Substitutions in a minibinder against bacterial ribosomal protein uL10

The target, large ribosomal subunit protein uL10: MANPKNTASLEELKARFEQAQSTLLTEYRGLSVAETTELRRALGSDVTYSVAKNTMIKLAAREAGIELDESLLTGPTAIAFVNGEAVDAAKAMKDFGKDHKNFVIKGGYMDGATIDAAQVEAIAELDNRETTLAKLAGAMQGSLAKAAGLFNAPASQVARLAAALQEKKEQ

The starting binder, 71 residues: SRAARRFFLPLEKLMREVLKAHPDHKEARELYEEIVQLAKDAKTEKDPRVMRNAAARVYLKVSRVAKALSQ

In silico complex, binder last:
């Protein structure tokens, strides 16, 4: 007979997946209760940070209609259900990880797609400074141009073309 | 803000070239339309966190479109 407690936990996780604007996945190996409390405080009230078995996470995500990349569900997993801005949650996690080397960001789910750890780190670095935004824009333009088959040339040449067109129009 | 406009305007122009090469790609067109609106919003949005967060969303969506186009 199925344990009713497990069923209620599944429904709770499903509801959190359905409500959250995004989720971030972490490995929480070796965090004390005090460290976990510090993390929850840093994440703020817009984030619910939950530990769950990977099999329950898979099932809850599928039932919520979320096609999470299940390769992220290895080892002890904790989920940040973000009801606020993902950038703020990612920054808090990155800052927490500076002091807690056993805390690992594994990836997340945002805007209908799984994102990997490198992408979470990239959005955690964002601020409103022109130089930070320009660096990200250049990387995106190169990747997109290459994928789209624009010019049979290195992506840097396409990025320079896009920048030149923008610069000319602003003059 | 100026920083946000300098982020979105070159990407808007690049997306026009992408759509010339891939005129029937729905996700690319939807992303283009979002970028056009964000470039307009960047002129008047006073909260720099709003534009930073929009840039993060566009970054992730560009990555997804790029992956789809590579297949």
């Amino acid at each position: 007979m199925a344990n009713p407690k497990n069923t209620a936990s599944l429904e709770e996780l499903k509801a959190r997946f359905e409500q959250a604007q995004s989720t971030l996945l972490t490995e929480y190996r070796g965090l004390s209760v005090a460290e976990t409390t510090e993390l929850r405080r840093a994440l703020g009230s817009d984030v619910t940070y939950s530990v769950a078995k990977n099999t329950m996470i898979k099932l809850a995500a599928r039932e919520a209609g979320i096609e999470l990349d299940e390769s992220l569900l290895t080892g002890p997993t904790a989920i940040a259900f973000v009801n606020g801005e993902a950038v703020d949650a990612a920054k808090a996690m990155k800052d927490f990880g500076k002091d807690h080397k056993n805390f690992v960001i594994k990836g997340g789910y945002m805007d209908g797609a799984t994102i990997d750890a490198a992408q979470v780190e990239a959005i955690a670095e964002l601020d409103n400074r022109e130089t930070t935004l320009a660096k990200l824009a250049g990387a995106m333009q190169g990747s997109l141009a290459k994928a789209a088959g624009l010019f049979n040339a290195p992506a840097s040449q396409v990025a320079r073309l896009a920048a030149a067109l923008q610069e000319k129009k602003e003059q | 803000s100026r920083a946000a406009r300098r982020f979105f305007l070159p990407l808007e122009k690049l997306m026009r070239e992408v759509l010339k090469a891939h005129p029937d790609h729905k996700e690319a067109r939807e992303l283009y339309e979002e970028i056009v609106q964000l470039a307009k919003d960047a002129k008047t949005e006073k909260d720099p966190r709003v534009m930073r967060n929009a840039a993060a969303r566009v970054y992730l969506k560009v990555s997804r479109v790029a992956k789809a186009l590579s297949q």

The binder meets the target with its first and third helices. Helix 1 follows a largely nonpolar helical stretch of the target from E130 to A148. Helix 3 also reaches target M110, I115 and I123, and the acidic E85, D88 and D111. Below, residues numbered up to 71 are the binder's, and all higher numbers are the target's.

All structures and effects here come from computation, and none is measured in an experiment. Each mutant is compared with the parent, meaning the best design so far.

The first mutant combines F7Y and E17K and is predicted to impair binding. In the parent, F7 rests against target L133, L136, A137 and M140, while E17 only grazes L150. The mutant cannot be placed reliably, so its contacts are unknown. A hydroxyl may be unwelcome in that nonpolar patch, but the charge reversal at 17 could also contribute.

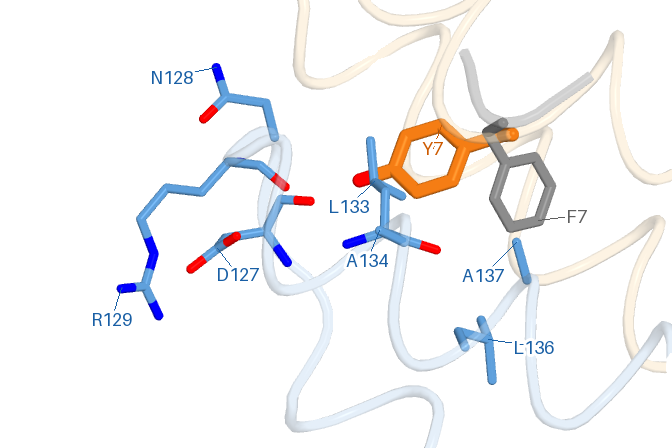
F7Y laid onto the parent's pose near target L133, L136 and A137, with the old side chain gray, the new one orange and target residues blue. Here and below, any dashes link polar atoms that lie close in one sampled model; only those that persist from model to model count as bonds in the text.

R16G is expected to leave binding about the same. R16, in helix 1, sits near the like charge of target K169, and glycine makes no lasting contact. Any relief of repulsion may be offset, since K13 leaves target L165 and R64 loses its hydrogen bond to the D111 backbone.

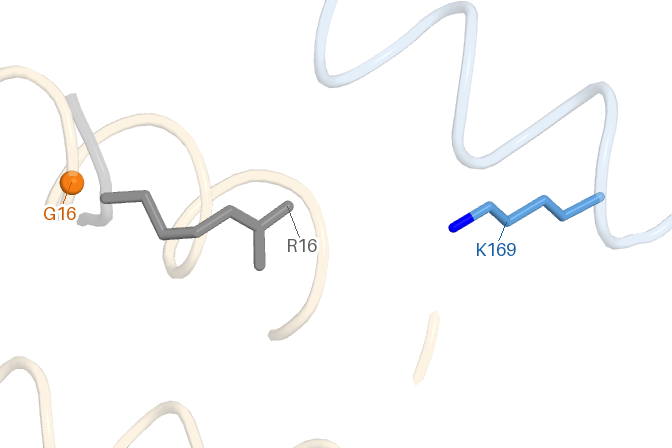
R16G beside target K169.

With L9A, predicted binding hardly changes. L9 leans on target Q166, which alanine scarcely reaches, so this helix 1 contact seems dispensable. Elsewhere, A21 meets target A148, H22 moves its hydrogen bond from the A148 backbone to that of A147, and A66 shifts from L144 to S143.

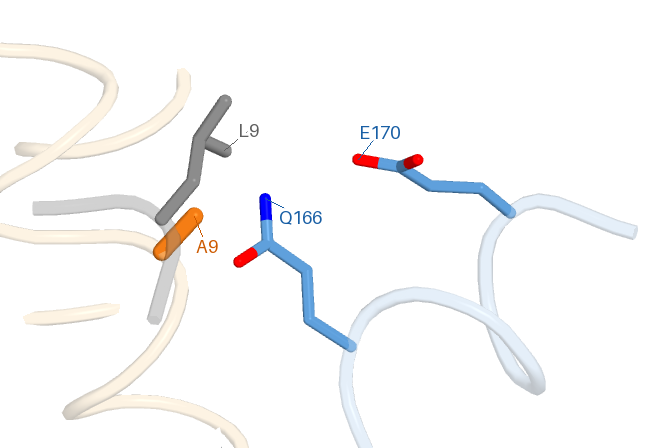
L9A with target Q166 and E170.

R16E is also predicted to be neutral. Glutamate could in principle pair with target K169, but it forms no persistent contact, and A21, H22 and A66 shift as they do with L9A. With arginine, glycine and glutamate faring alike, charge at 16 appears to matter little.

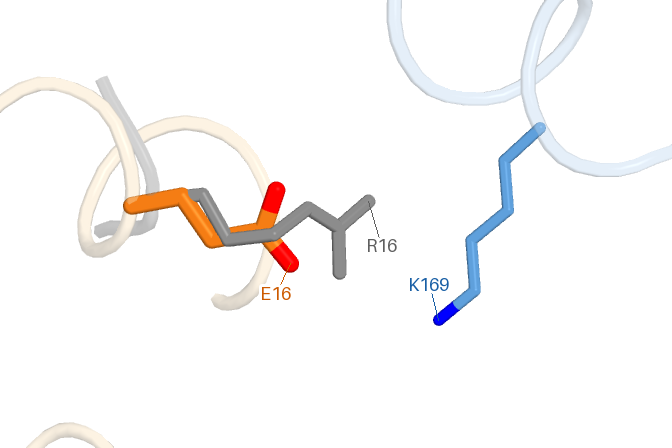
R16E beside target K169.

R52W is expected to hurt binding severely. In helix 3, R52 lies against target V87, L126 and D127 and forms a salt bridge with D88, despite K91 nearby. The mutant has no dependable placement. Tryptophan cannot keep the bridge, and its rigid ring may fit poorly where a flexible chain lay.

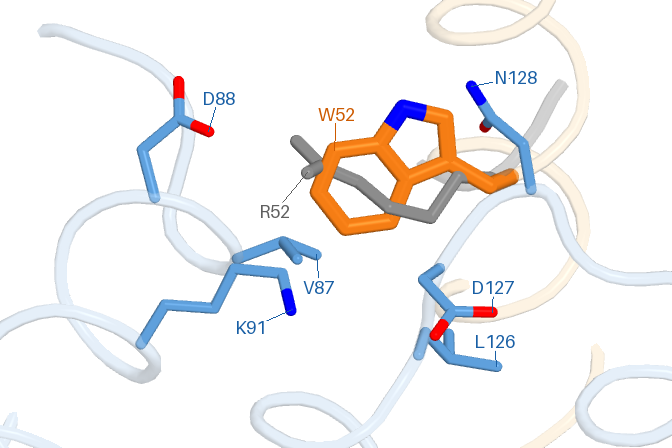
R52W among target V87, D88, K91, L126 and D127.

Together, A3S and K61E are predicted to impair binding. A3 in helix 1 touches target E130, and K61 in helix 3 touches D111, but the mutant's contacts are uncertain. Placing glutamate beside an aspartate is a plausible cost, though it cannot be separated from the effect of the serine.

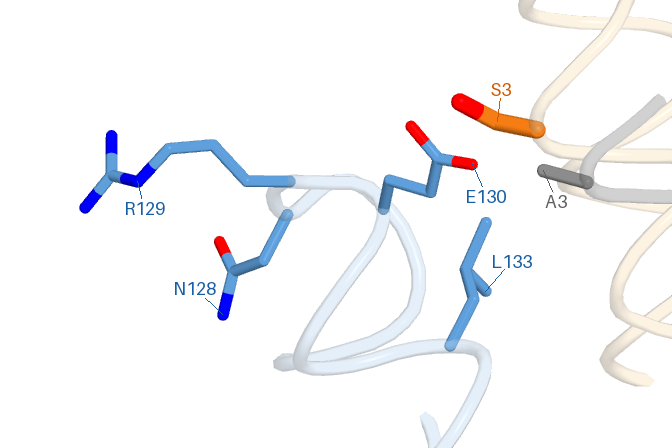
A3S near target N128, R129, E130 and L133.

F7M is expected to hurt, and the model no longer settles on a binding position. Methionine is nonpolar, like the target's L133, L136, A137 and M140, so hydrophobicity alone seems insufficient. The flat, rigid ring of phenylalanine may fill this patch better than a flexible chain.

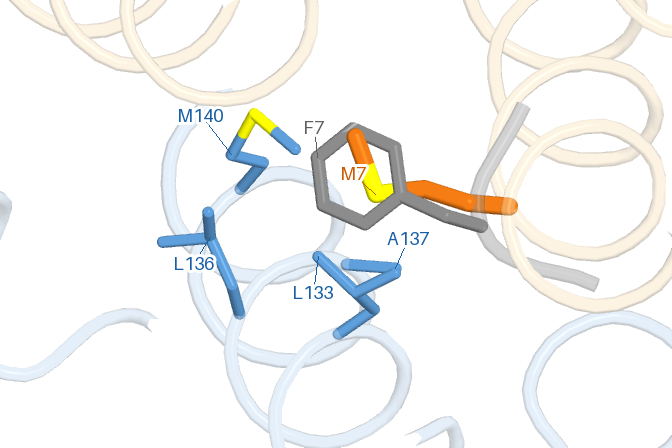
F7M with target L133, L136, A137 and M140.

The pair L9K and V18H is predicted to impair binding and leaves the complex poorly defined. In the parent, L9 contacts target Q166, and V18 lies against L144 and A148. Since position 9 tolerates alanine, the larger, more polar histidine on a nonpolar surface is the likelier cause, although lysine at 9 is untested alone.

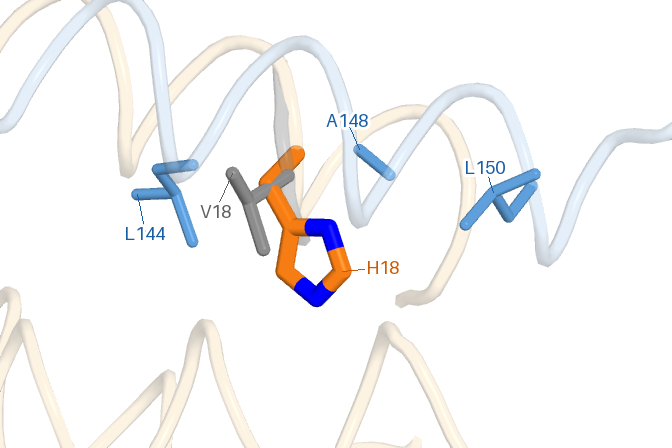
V18H near target L144, A148 and L150.

R49W is expected to hurt as well. R49, in helix 3, forms a salt bridge with target D88, and the mutant yields no trustworthy arrangement. As at 52, the inference is that an aromatic ring cannot replace a positive charge facing this aspartate.

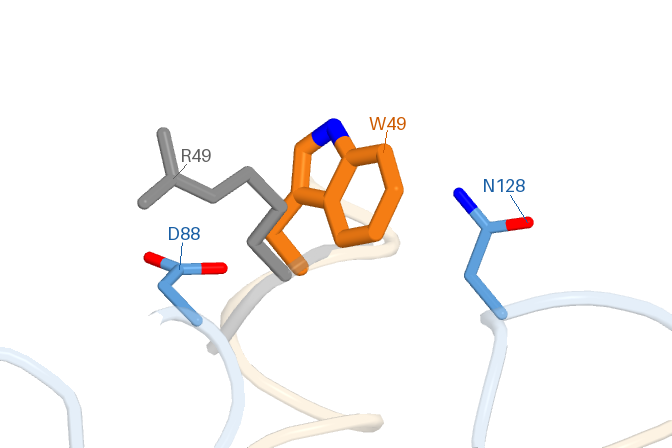
R49W near target D88 and N128.

For A3Y, the prediction is impaired binding. The small methyl group of A3 sits against target E130, and a tyrosine may be too bulky there. Crowding remains a guess, because the mutant's position on the target is unresolved.

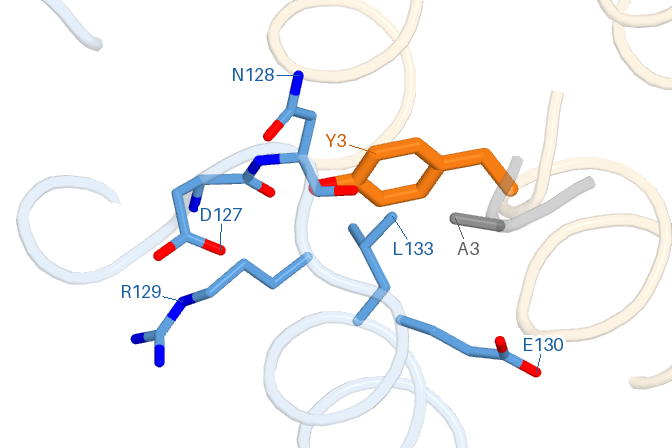
A3Y laid onto the parent's pose near target N128, R129, E130 and L133.

F7W is predicted to impair binding, again without a credible docked structure. Tryptophan keeps an aromatic ring but is larger and carries a polar NH. Given the results with methionine and tyrosine, the latter alongside E17K, the patch around target L133 and M140 seems to favor phenylalanine's particular size and shape.

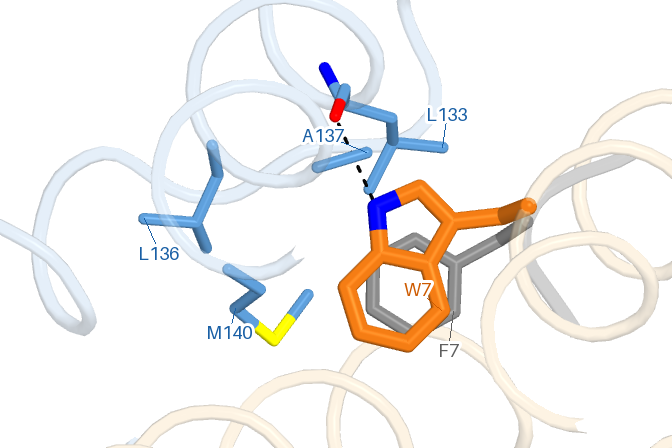
F7W with target L133, L136, A137 and M140.

A56S is expected to hurt binding. A56, in helix 3, touches target I123, and the serine's contacts cannot be assigned. Its hydroxyl may lack a partner on this nonpolar surface, and serine also favors a helix less than alanine does.

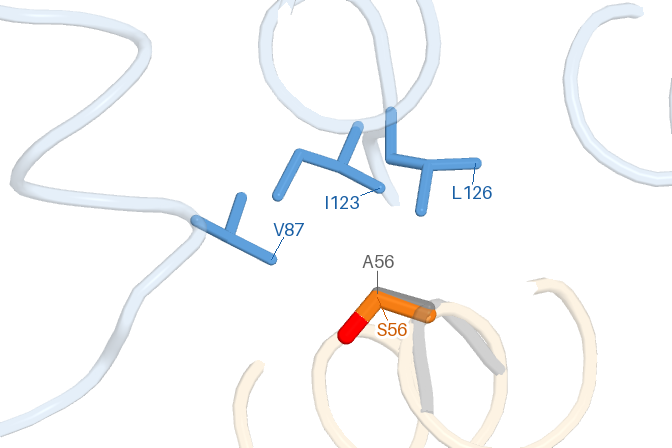
A56S near target V87, I123 and L126.

A21K with K61R is predicted to improve binding. At the end of helix 1, A21 only brushes target A148 and L150, whereas the longer lysine lies along G149 and L150 and hydrogen bonds to the G149 backbone. R61 keeps the contact K61 had with D111 and adds a salt bridge, and R64 now bridges to D111 too. Meanwhile L9 loses touch with target Q166, K13 with L165, and R64 with A113. The new polar contacts plausibly explain the gain, but neither substitution is tested alone. Both are carried forward in the new parent.

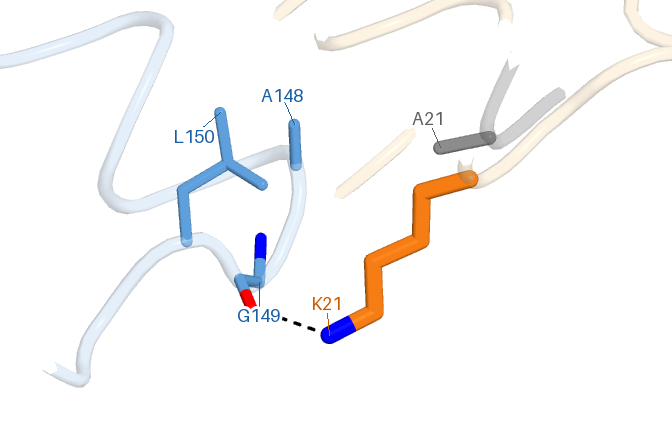
A21K with target A148, G149 and L150.

V62I is expected to hurt. Isoleucine at this helix 3 position touches target M140 and L144 just as valine does, and R64 regains A113. The contacts do not explain the loss, though the extra carbon may crowd a snug fit. V62 stays.

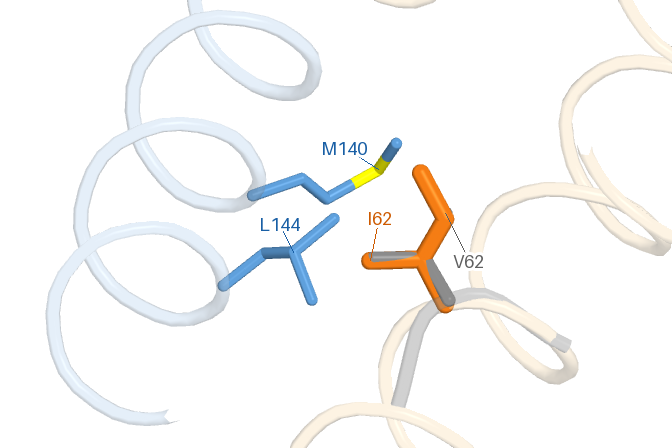
V62I against target M140 and L144.

A55V is expected to help. From helix 3, alanine falls just short of target L126 and L133, while valine settles against both, probably filling a small nonpolar gap. R52 gains a salt bridge with target E85 but leaves D127, and the contacts of P48 with N128 and A56 with I123 lapse. V55 joins the parent.

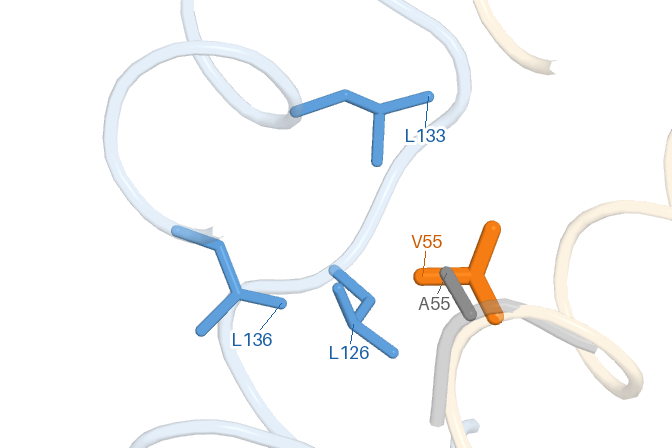
A55V with target L126, L133 and L136.

L14Q is predicted to improve binding. In helix 1, glutamine touches the same target residues as leucine, Q141 and L144, so the differences lie elsewhere. The P10 backbone gains a hydrogen bond to Q141, R2 reaches E130, and M15 meets L144, while V18 and A66 leave L144. A polar side chain may suit the neighborhood of Q141 and let the helix reseat slightly. Q14 is kept.

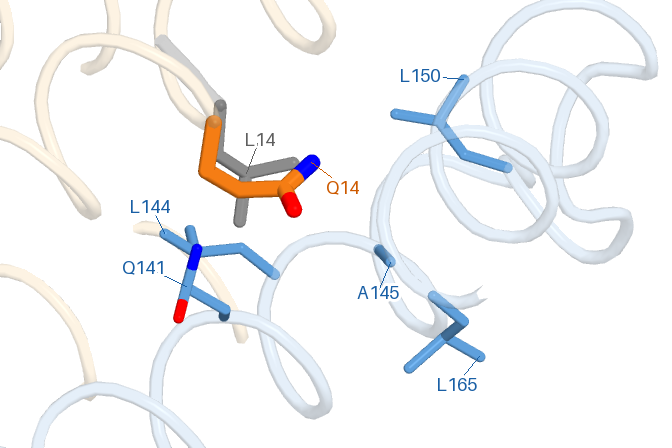
L14Q near target Q141, L144 and A145.

The best design carries L14Q, A21K, A55V and K61R. Its modelled interface is well defined, and it is predicted to bind far better than the starting binder.

Its sequence: SRAARRFFLPLEKQMREVLKKHPDHKEARELYEEIVQLAKDAKTEKDPRVMRNAVARVYLRVSRVAKALSQ

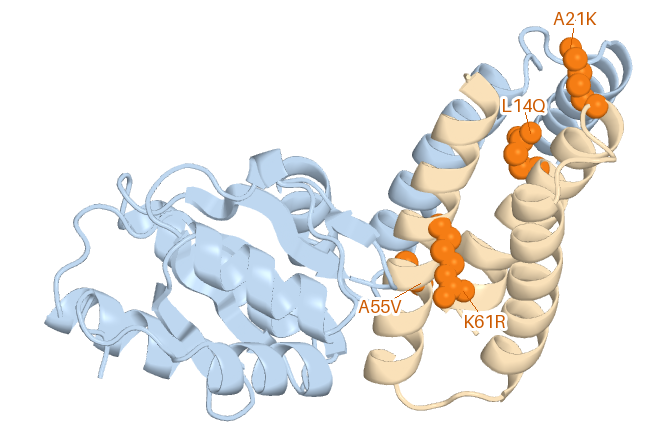
The final complex, with the target pale blue, the binder pale orange and the side chains that differ from the start as orange spheres.

The predictions favor a closely fitted nonpolar core on this target. They prefer phenylalanine at 7 against target L133, L136, A137 and M140, valine at 55 against L126 and L133, valine at 62 against M140 and L144, and alanine at 3 and 56. L11, M15, Y59, L60 and L69 also line the modelled interface, though none is varied here.

Around that core, the predictions favor positive side chains facing the target's acids: R49 and R52 at D88, and R61 with R64 at D111. The untested R5 and R6 likewise pair with E130. Glutamine suits 14 beside target Q141, and lysine at 21, introduced together with R61, reaches the G149 backbone. Position 9 tolerates alanine, and 16 is indifferent to the changes tried.

The predictions argue against tryptophan at 49 or 52, replacing F7, tyrosine at 3, serine at 56 and isoleucine at 62. Histidine at 18 and glutamate at 61 are also suspect, though each appears only alongside another substitution.